The target is 3-hydroxy acid dehydrogenase from Salmonella diarizonae.

Target sequence: MNAGRGLPGSLLQSDQSLWASLFELNCLSAMAQMKSAAQVMVERAKRRAGQPLAQDIIILGSIVGRHLSPVNPIYGATKYAVNSLAEALRREVCEHWVRVTLIEPGTVKSEFQEVAGYDAQAFAAYEQQSGPFVTGDDVANFLMFAVSQPPHVHFNNVVIRPTRQVYP

Starting minibinder sequence: LEKRYKEYLKIPRESFADEKKGAVVIIIPSGIDPVILSRNFRKRDDVEAVVMAIRPDGDLVVLPDGKVKIVPRD

Computed backbone of the complex, before any changes:
Amino acid sequence: MNAGRGLPGSLLQSDQSLWASLFELNCLSAMAQMKSAAQVMVERAKRRAGQPLAQDIIILGSIVGRHLSPVNPIYGATKYAVNSLAEALRREVCEHWVRVTLIEPGTVKSEFQEVAGYDAQAFAAYEQQSGPFVTGDDVANFLMFAVSQPPHVHFNNVVIRPTRQVYP
Amino acid sequence: LEKRYKEYLKIPRESFADEKKGAVVIIIPSGIDPVILSRNFRKRDDVEAVVMAIRPDGDLVVLPDGKVKIVPRD
Repeated sequence: MNAGRGLPGSLLQSDQSLWASLFELNCLSAMAQMKSAAQVMVERAKRRAGQPLAQDIIILGSIVGRHLSPVNPIYGATKYAVNSLAEALRREVCEHWVRVTLIEPGTVKSEFQEVAGYDAQAFAAYEQQSGPFVTGDDVANFLMFAVSQPPHVHFNNVVIRPTRQVYP
Repeated sequence: LEKRYKEYLKIPRESFADEKKGAVVIIIPSGIDPVILSRNFRKRDDVEAVVMAIRPDGDLVVLPDGKVKIVPRD
């Protein structure tokens, strides 16, 4: 979870021994999965002779791939990288009726927060101030709606925030 | 060169068995429980969805029928 939760510290202060594993987990694994999904979908589209039946690649990113993460800037950099490659991939495959969608959630309640050793009291106070937070079912409901659109309609990038969350 | 380059999990080509259905791949670098997403998509009969979760201890794939495969990380 440490790599998935971020890497505390500024560029000057962070532990360099953790950088490679963070980029491996957040960037390289995601890139490989994006490439694999696109290959399967382009091959599938060619078998259908270009008939418009939408296929969707959905990347659940983070809003810190669009806004600086002052506390976790190196983690944020990995999210910027994935965001950039998602747009590059979209441009490569859109002619094949493949929609590449980047979902950028704000704060989401997840099992990782409990496992990652989050300060549960600080998180509960934050949720009281800025919640209720987005849940996995809230994200799922939007994804179900998005993929139901006609093949030519694409929600390219979507930020999903708790309504009361000010930052980012 | 060291022989420690990782092989990354690929989408199984047979994951999308019905050519008439829509195909959905959801890639989750972290956070959301992939089973929740898969369960929601299984309520539909017009799409087949694969959910891939990237974890420190390995990659998890939820297939369109809801079966889970785990590929341990070396």

Every structure and binding outcome here comes from computation rather than experiment.

## Step 1: P29R

Would P29R strengthen the binder's grip on the target? Yes, it is predicted to strengthen binding. The loop proline only grazes target L60 and K79. Arginine lies against target K79 and V82 and hydrogen-bonds to the backbone of target N26, while its own backbone bonds to target L60 and K79. Longer reach and a backbone NH, which proline lacks, probably outweigh the nearby positive charge of target K79. P29R joins the parent sequence, the best design so far.

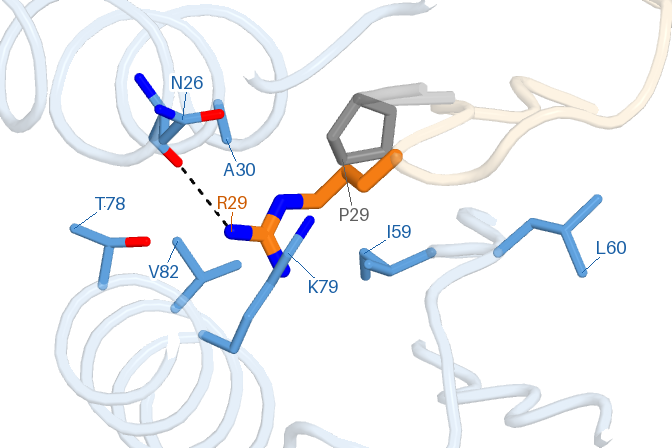
P29R, with the old side chain in gray, the new one in orange, and target residues including N26, L60, K79 and V82 in blue. These views use one predicted model apiece and draw its polar contacts as dashes; a bond that most other predictions lack is treated as absent in the text.

## Step 2: F41Y+R44L+P56R

Does the F41Y+R44L+P56R variant hold the target more tightly? Seemingly not; its predicted grip loosens greatly. Binder Y41 keeps phenylalanine's contacts with target L143 and V147 but loses M144. Binder L44 still touches target M144 but gives up arginine's hydrogen bonds to that residue's backbone and to target S148. Binder R56 keeps target M1 and loses L25. A hydroxyl may suit the greasy patch around position 41 poorly, though no replacement is tested alone.

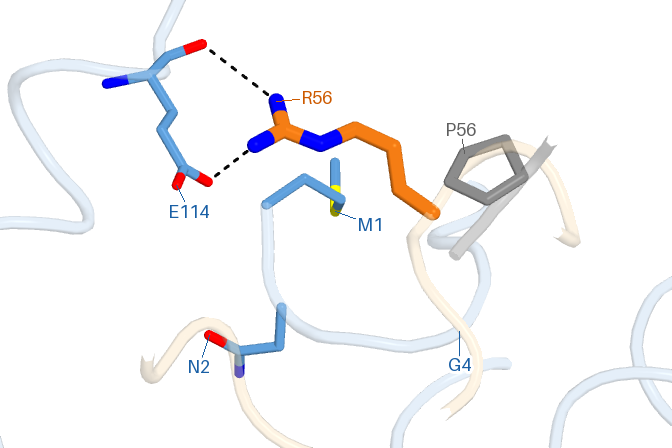
P56R near target M1, N2, G4 and E114, with the old binder laid onto the new pose.

## Step 3: V47K

Is the V47K variant expected to keep, gain or lose binding? It is likely to lose a great deal. Binder V47, in the second strand, has no steady target contact, and the variant cannot be placed reliably, so contacts do not explain the loss. A charge in place of a strand-favoring valine may disturb the binder's own fold.

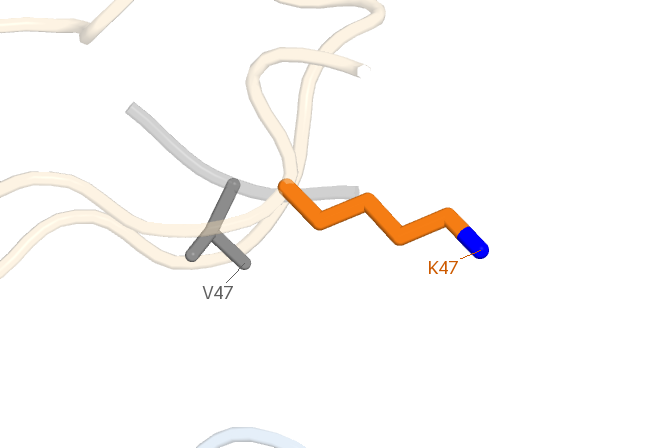
V47K, with the variant laid onto the parent's pose and no target residue close enough to draw.

## Step 4: L9F+L37E+D59N

Is L9F+L37E+D59N positive, negative or null for affinity? Strongly negative, by prediction. In the parent, binder L37 rests on target A140, L9 brushes target A32, Q33 and S36, and D59 just reaches target Q33. The variant has no dependable modelled complex. Glutamate on a nonpolar surface is a plausible cause, but its effect cannot be separated from the others.

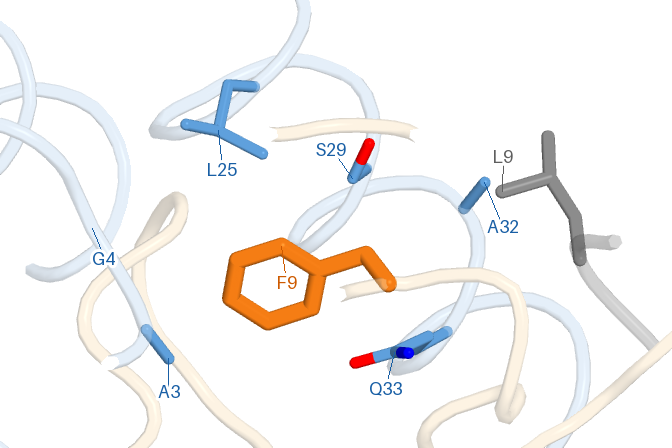
L9F laid onto the parent's pose, near target L25, S29, A32 and Q33.

## Step 5: L9K+R44L+P56E

Is L9K+R44L+P56E an upgrade over the parent sequence? Yes, it is a predicted upgrade for binding. Binder K9 trades leucine's glancing contacts for a place against target Q39. Binder E56 leaves target M1 and L25 and forms a salt bridge with target R5. Binder L44 again keeps target M144 while losing arginine's hydrogen bonds.

Elsewhere, binder R29 and I54 gain hydrogen bonds to the backbones of target T78 and G4, respectively, and binder Y8 loses its bond to target E24. The new charge pair is an appealing explanation, but the credit belongs to the group. All three replacements enter the parent sequence.

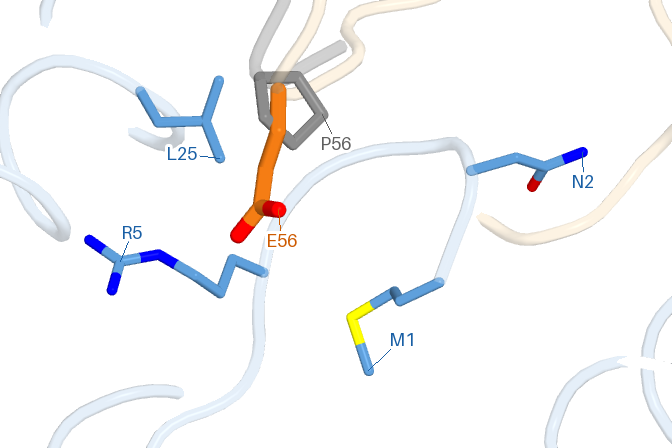
P56E beside target M1, N2, R5 and L25.

## Step 6: A23K+R29H+E56R

Would A23K+R29H+E56R strengthen the grip? No, it is predicted to weaken it sharply. Binder K23 loses alanine's backbone pairing with target D56, bonds to the backbone of target V147 instead, and approaches the like charge of target R99. Binder H29 touches target N26, S29 and A30 but lacks arginine's links to target L60, T78 and K79. Reversing the charge at binder position 56 removes the salt bridge to target R5. Any of these could contribute.

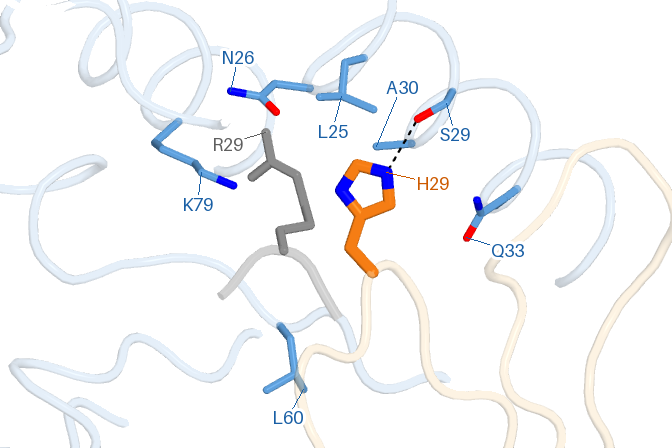
R29H among target N26, S29, A30, L60 and K79.

## Step 7: K21R+F41H+L44M

Does the K21R+F41H+L44M variant hold on more tightly? Seemingly not; its modelled grip is far looser. Binder R21 preserves the backbone hydrogen bond to target R44, and binder M44 touches target V147 as well as M144. Binder H41, however, loses phenylalanine's hold on target L143, M144 and V147. The pose shifts, and binder R29 loses its bonds to target N26 and T78. Histidine may be too polar for this hydrophobic patch.

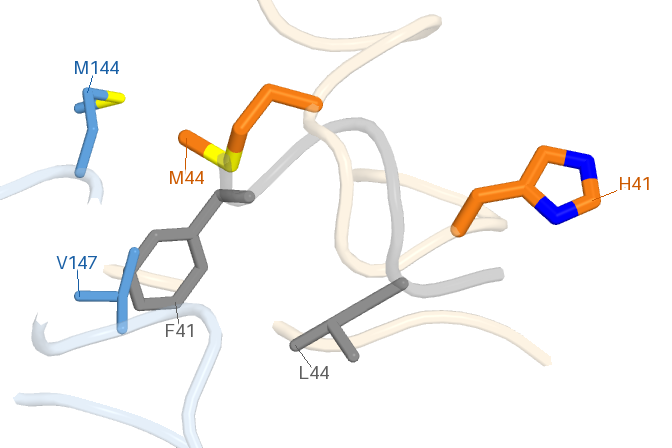
F41H+L44M near target M144 and V147, with the old binder laid onto the new pose.

## Step 8: I32V+I54L+D59E

Should we expect I32V+I54L+D59E to keep, gain or lose binding? A large loss is predicted. In the parent, binder I32 meets target V108 and V139, I54 nestles against target L25, S29, A30 and Q33, and D59 hydrogen-bonds to target Q33. The variant's placement is too uncertain to show new contacts. Each replacement keeps its chemical class, which suggests that length or branching matters at one or more of these sites.

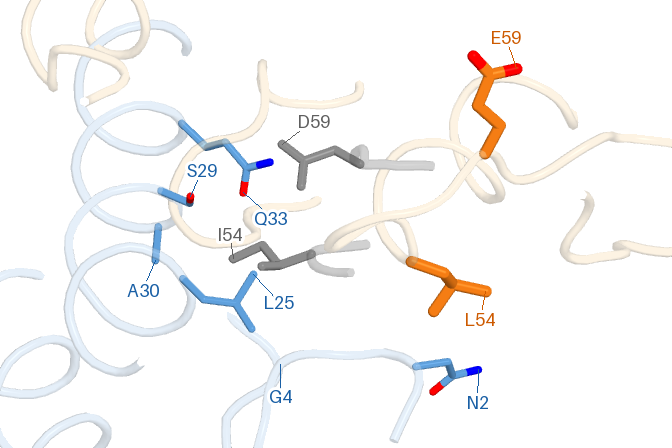
I54L+D59E laid onto the parent's pose, near target G4, L25, S29, A30 and Q33.

## Step 9: A23R+V25I+G31N

How does A23R+V25I+G31N rate for affinity: positive, negative or null? Strongly negative, as computed. Binder R23 forms a salt bridge with target D56 but sits near the positive target R99. Binder N31 bonds to the backbone of target M1, where glycine made only faint contacts nearby. Meanwhile the pose shifts, binder I25 leaves target A37 and M41, and positions 23 and 25 lose their backbone pairing with target D56 and I58. The new contacts apparently cannot make up for a displaced strand.

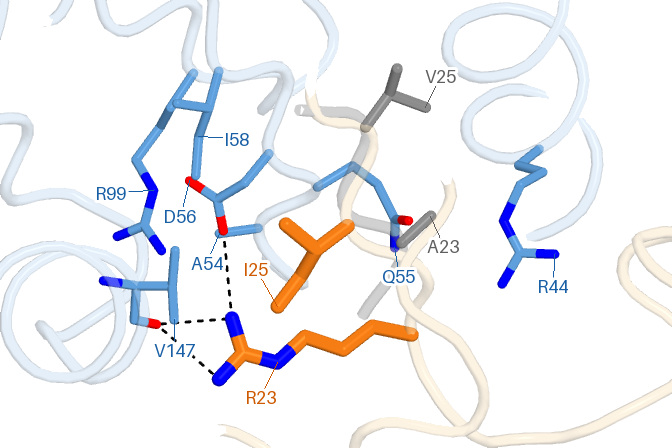
A23R+V25I beside target Q55, D56, I58, R99 and V147.

## Step 10: L37P

Is L37P an upgrade for binding? No, it is a steep predicted downgrade. Leucine leans on target A140, whereas proline touches target G136 and D137. Farther away, binder F16 and D18 lose target R44, and binder R29 loses its bond to target T78. Proline cannot donate a backbone hydrogen bond, so it probably distorts the binder's second helix, with effects across the interface.

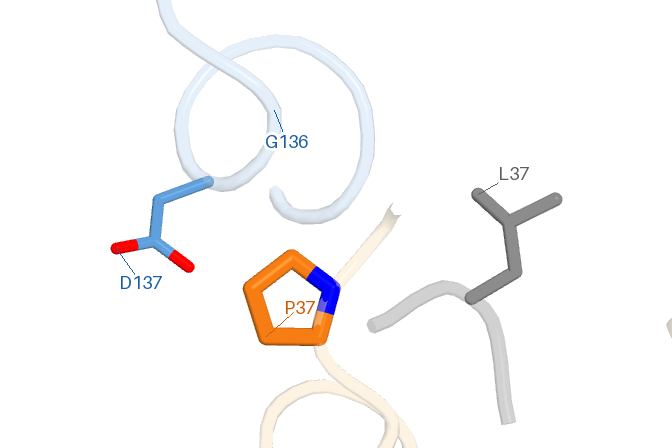
L37P near target G136 and D137, with the old binder laid onto the new pose.

## Step 11: L1V+R13I+V24Y

Would L1V+R13I+V24Y strengthen binding? No, the predicted grip is much weaker, and no trustworthy complex emerges. In the parent, binder L1 skims target L28 and A32, R13 touches target V40 and pairs with E43, and V24 fits against target D56 and V147. Isoleucine cannot supply that salt bridge, and tyrosine may crowd the paired strands, but neither effect is isolated.

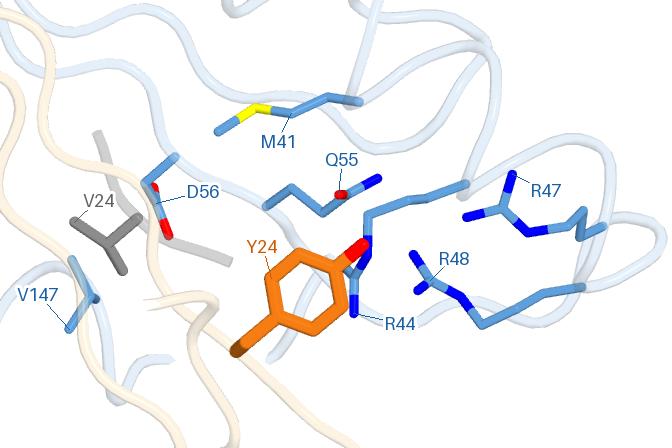
V24Y laid onto the parent's pose, near target R44, Q55, D56 and V147.

## Step 12: D18I

Does the D18I variant hold the target more tightly? Seemingly not; its computed grip loosens greatly, leaving its position uncertain. Binder D18 bonds to target R44 through its backbone, which isoleucine could also do, so that contact alone does not explain the result. Aspartate may help shape the loop, and its charge may suit the arginine-rich target helix nearby.

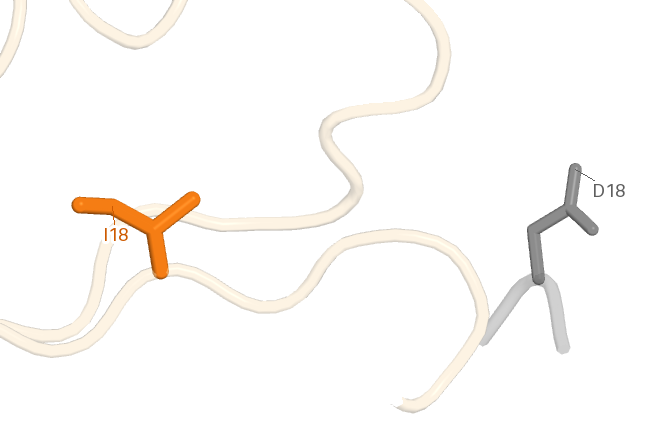
D18I laid onto the parent's pose, with no target residue close enough to draw.

## Step 13: F16K+R29H+F41Y

Is F16K+R29H+F41Y expected to keep, gain or lose binding? It is likely to lose binding. Binder K16 gives up phenylalanine's contact with target R44, perhaps through charge repulsion. Binder H29 exchanges arginine's hydrogen bonds for slight contact with target A3, G4, S62 and Y75. Binder Y41 retains only V147 of the target's hydrophobic patch. The pose shifts, and new backbone bonds from binder D18 and K20 to target R48 and R44 apparently do not compensate.

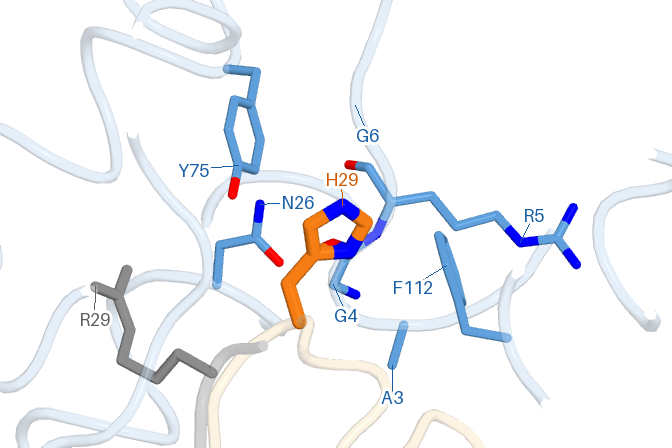
R29H near target A3, G4, N26 and Y75.

## Step 14: V24T+R29N+F41Y

Is V24T+R29N+F41Y positive, negative or null for affinity? The prediction is strongly negative, with no reliable arrangement to inspect. Threonine and tyrosine add hydroxyls where binder V24 and F41 both meet the nonpolar target V147. Asparagine is probably too short to reproduce arginine's bonds to target N26 and T78. Every variant carrying F41Y has fared poorly, but always with other replacements present.

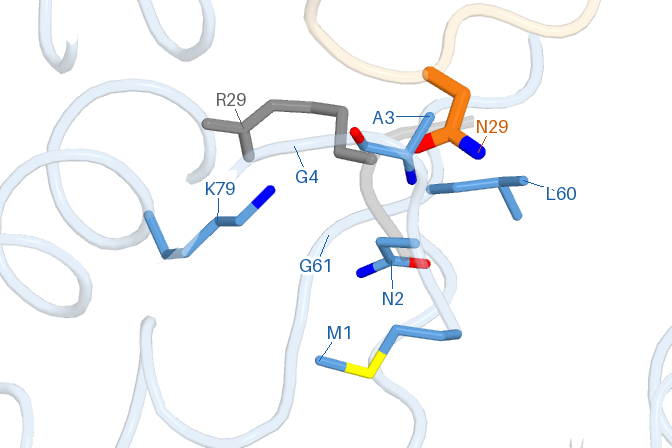
R29N near target G4, L60, G61 and K79.

## Step 15: E19M

Is E19M an upgrade over the parent sequence? No, it is a predicted downgrade for binding. Binder E19 forms a salt bridge with target R47 and a backbone hydrogen bond to target R48, while methionine only brushes target R48, Q51 and L53. The loop's bonds rearrange, with binder K20 taking over target R44 from D18 and K21. This single replacement suggests that a negative charge helps seat the loop against the target's arginines.

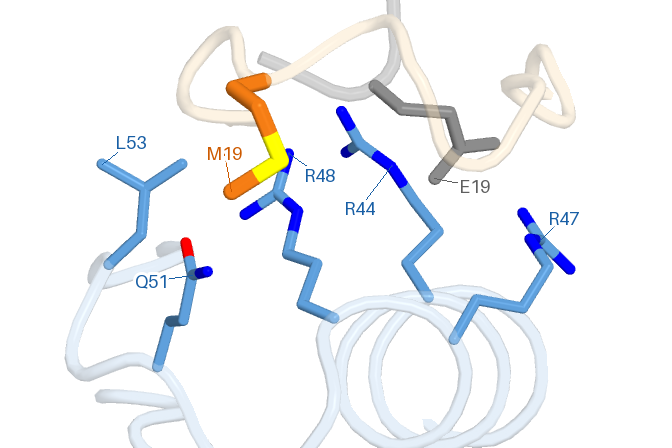
E19M beside target R44, R47, R48, Q51 and L53.

## Step 16: R4L+I32V+E56K

Would R4L+I32V+E56K strengthen the grip? No, it is modelled as far weaker. Binder R4 has a salt bridge to target E24 and a hydrogen bond to S29, whereas L4 turns up against target A140 and M144. Binder V32 leaves target V108 and V139 for a backbone bond to Q33. Binder K56 loses target R5, and R29 loses its bonds to target N26, T78 and K79. Such different partners suggest that the binder sits differently, perhaps for want of those charge pairs.

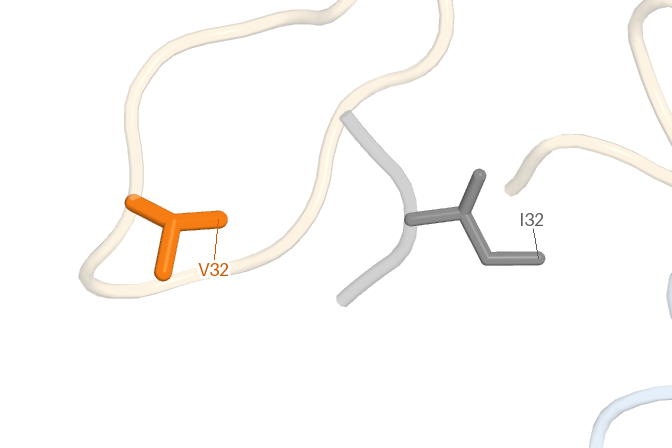
I32V, with the old binder laid onto the new pose and no target residue close enough to draw.

## Step 17: L44V

Does the L44V variant hold on more tightly? Seemingly not; its predicted grip is far looser, and it cannot be placed with confidence. Leucine at binder position 44 rests against target M144, as arginine and methionine also do. Valine is shorter and branches next to the backbone, so it may fail to reach that surface or may strain the loop.

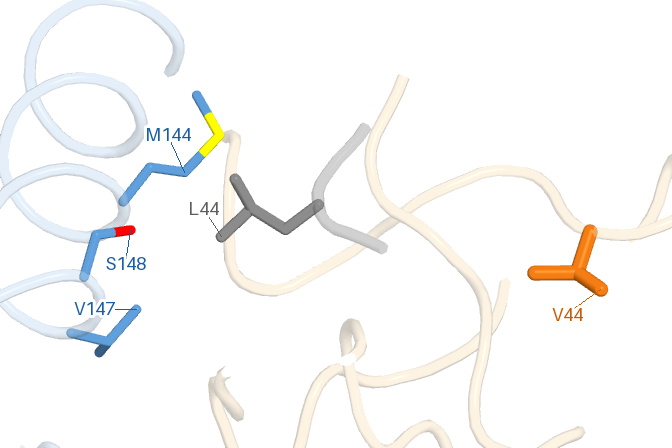
L44V laid onto the parent's pose, near target M144, V147 and S148.

## What this target wants

The best design is the parent sequence from step 5, carrying L9K+P29R+R44L+P56E. It is predicted to bind far better than the start, and its interface is modelled with confidence.

Final sequence: LEKRYKEYKKIPRESFADEKKGAVVIIIRSGIDPVILSRNFRKLDDVEAVVMAIREDGDLVVLPDGKVKIVPRD

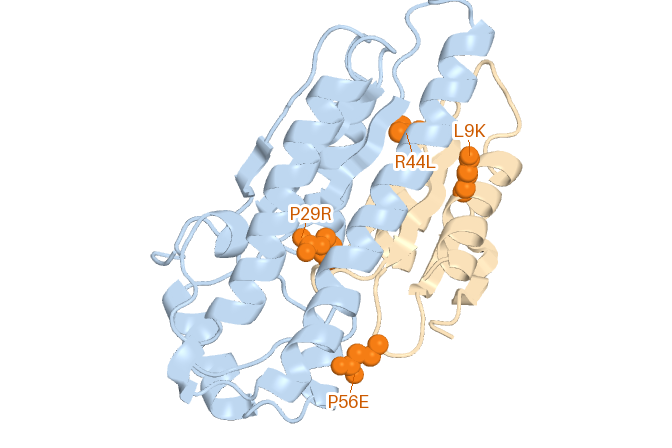
The whole final complex, with the target in pale blue, the binder in pale orange, and side chains that differ from the start as orange spheres.

The predictions favor a binder strand, A23 to I27, whose small or branched nonpolar residues let its backbone pair with target D56, I58 and L60. Just beyond it they favor arginine at position 29, reaching the backbones of target N26 and T78. This is the only gain traced to a single replacement.

Around that strand, they favor hydrophobic side chains of the right shape: binder I32 on target V108 and V139, L37 on target A140, F41 and L44 on the target patch of L143, M144 and V147, and I54 along the target helix from L25 to Q33. They also favor matched charges, with binder E19 and E56 facing target R47 and R5, and binder R4 and R13 facing target E24 and E43.

Single replacements argue against proline at binder position 37, valine at 44, lysine at 47, and nonpolar substitutes for D18 or E19. With less certainty, combined replacements argue against long positive side chains at 23, shorter ones at 29, more polar rings at 41, and positive charge at 56.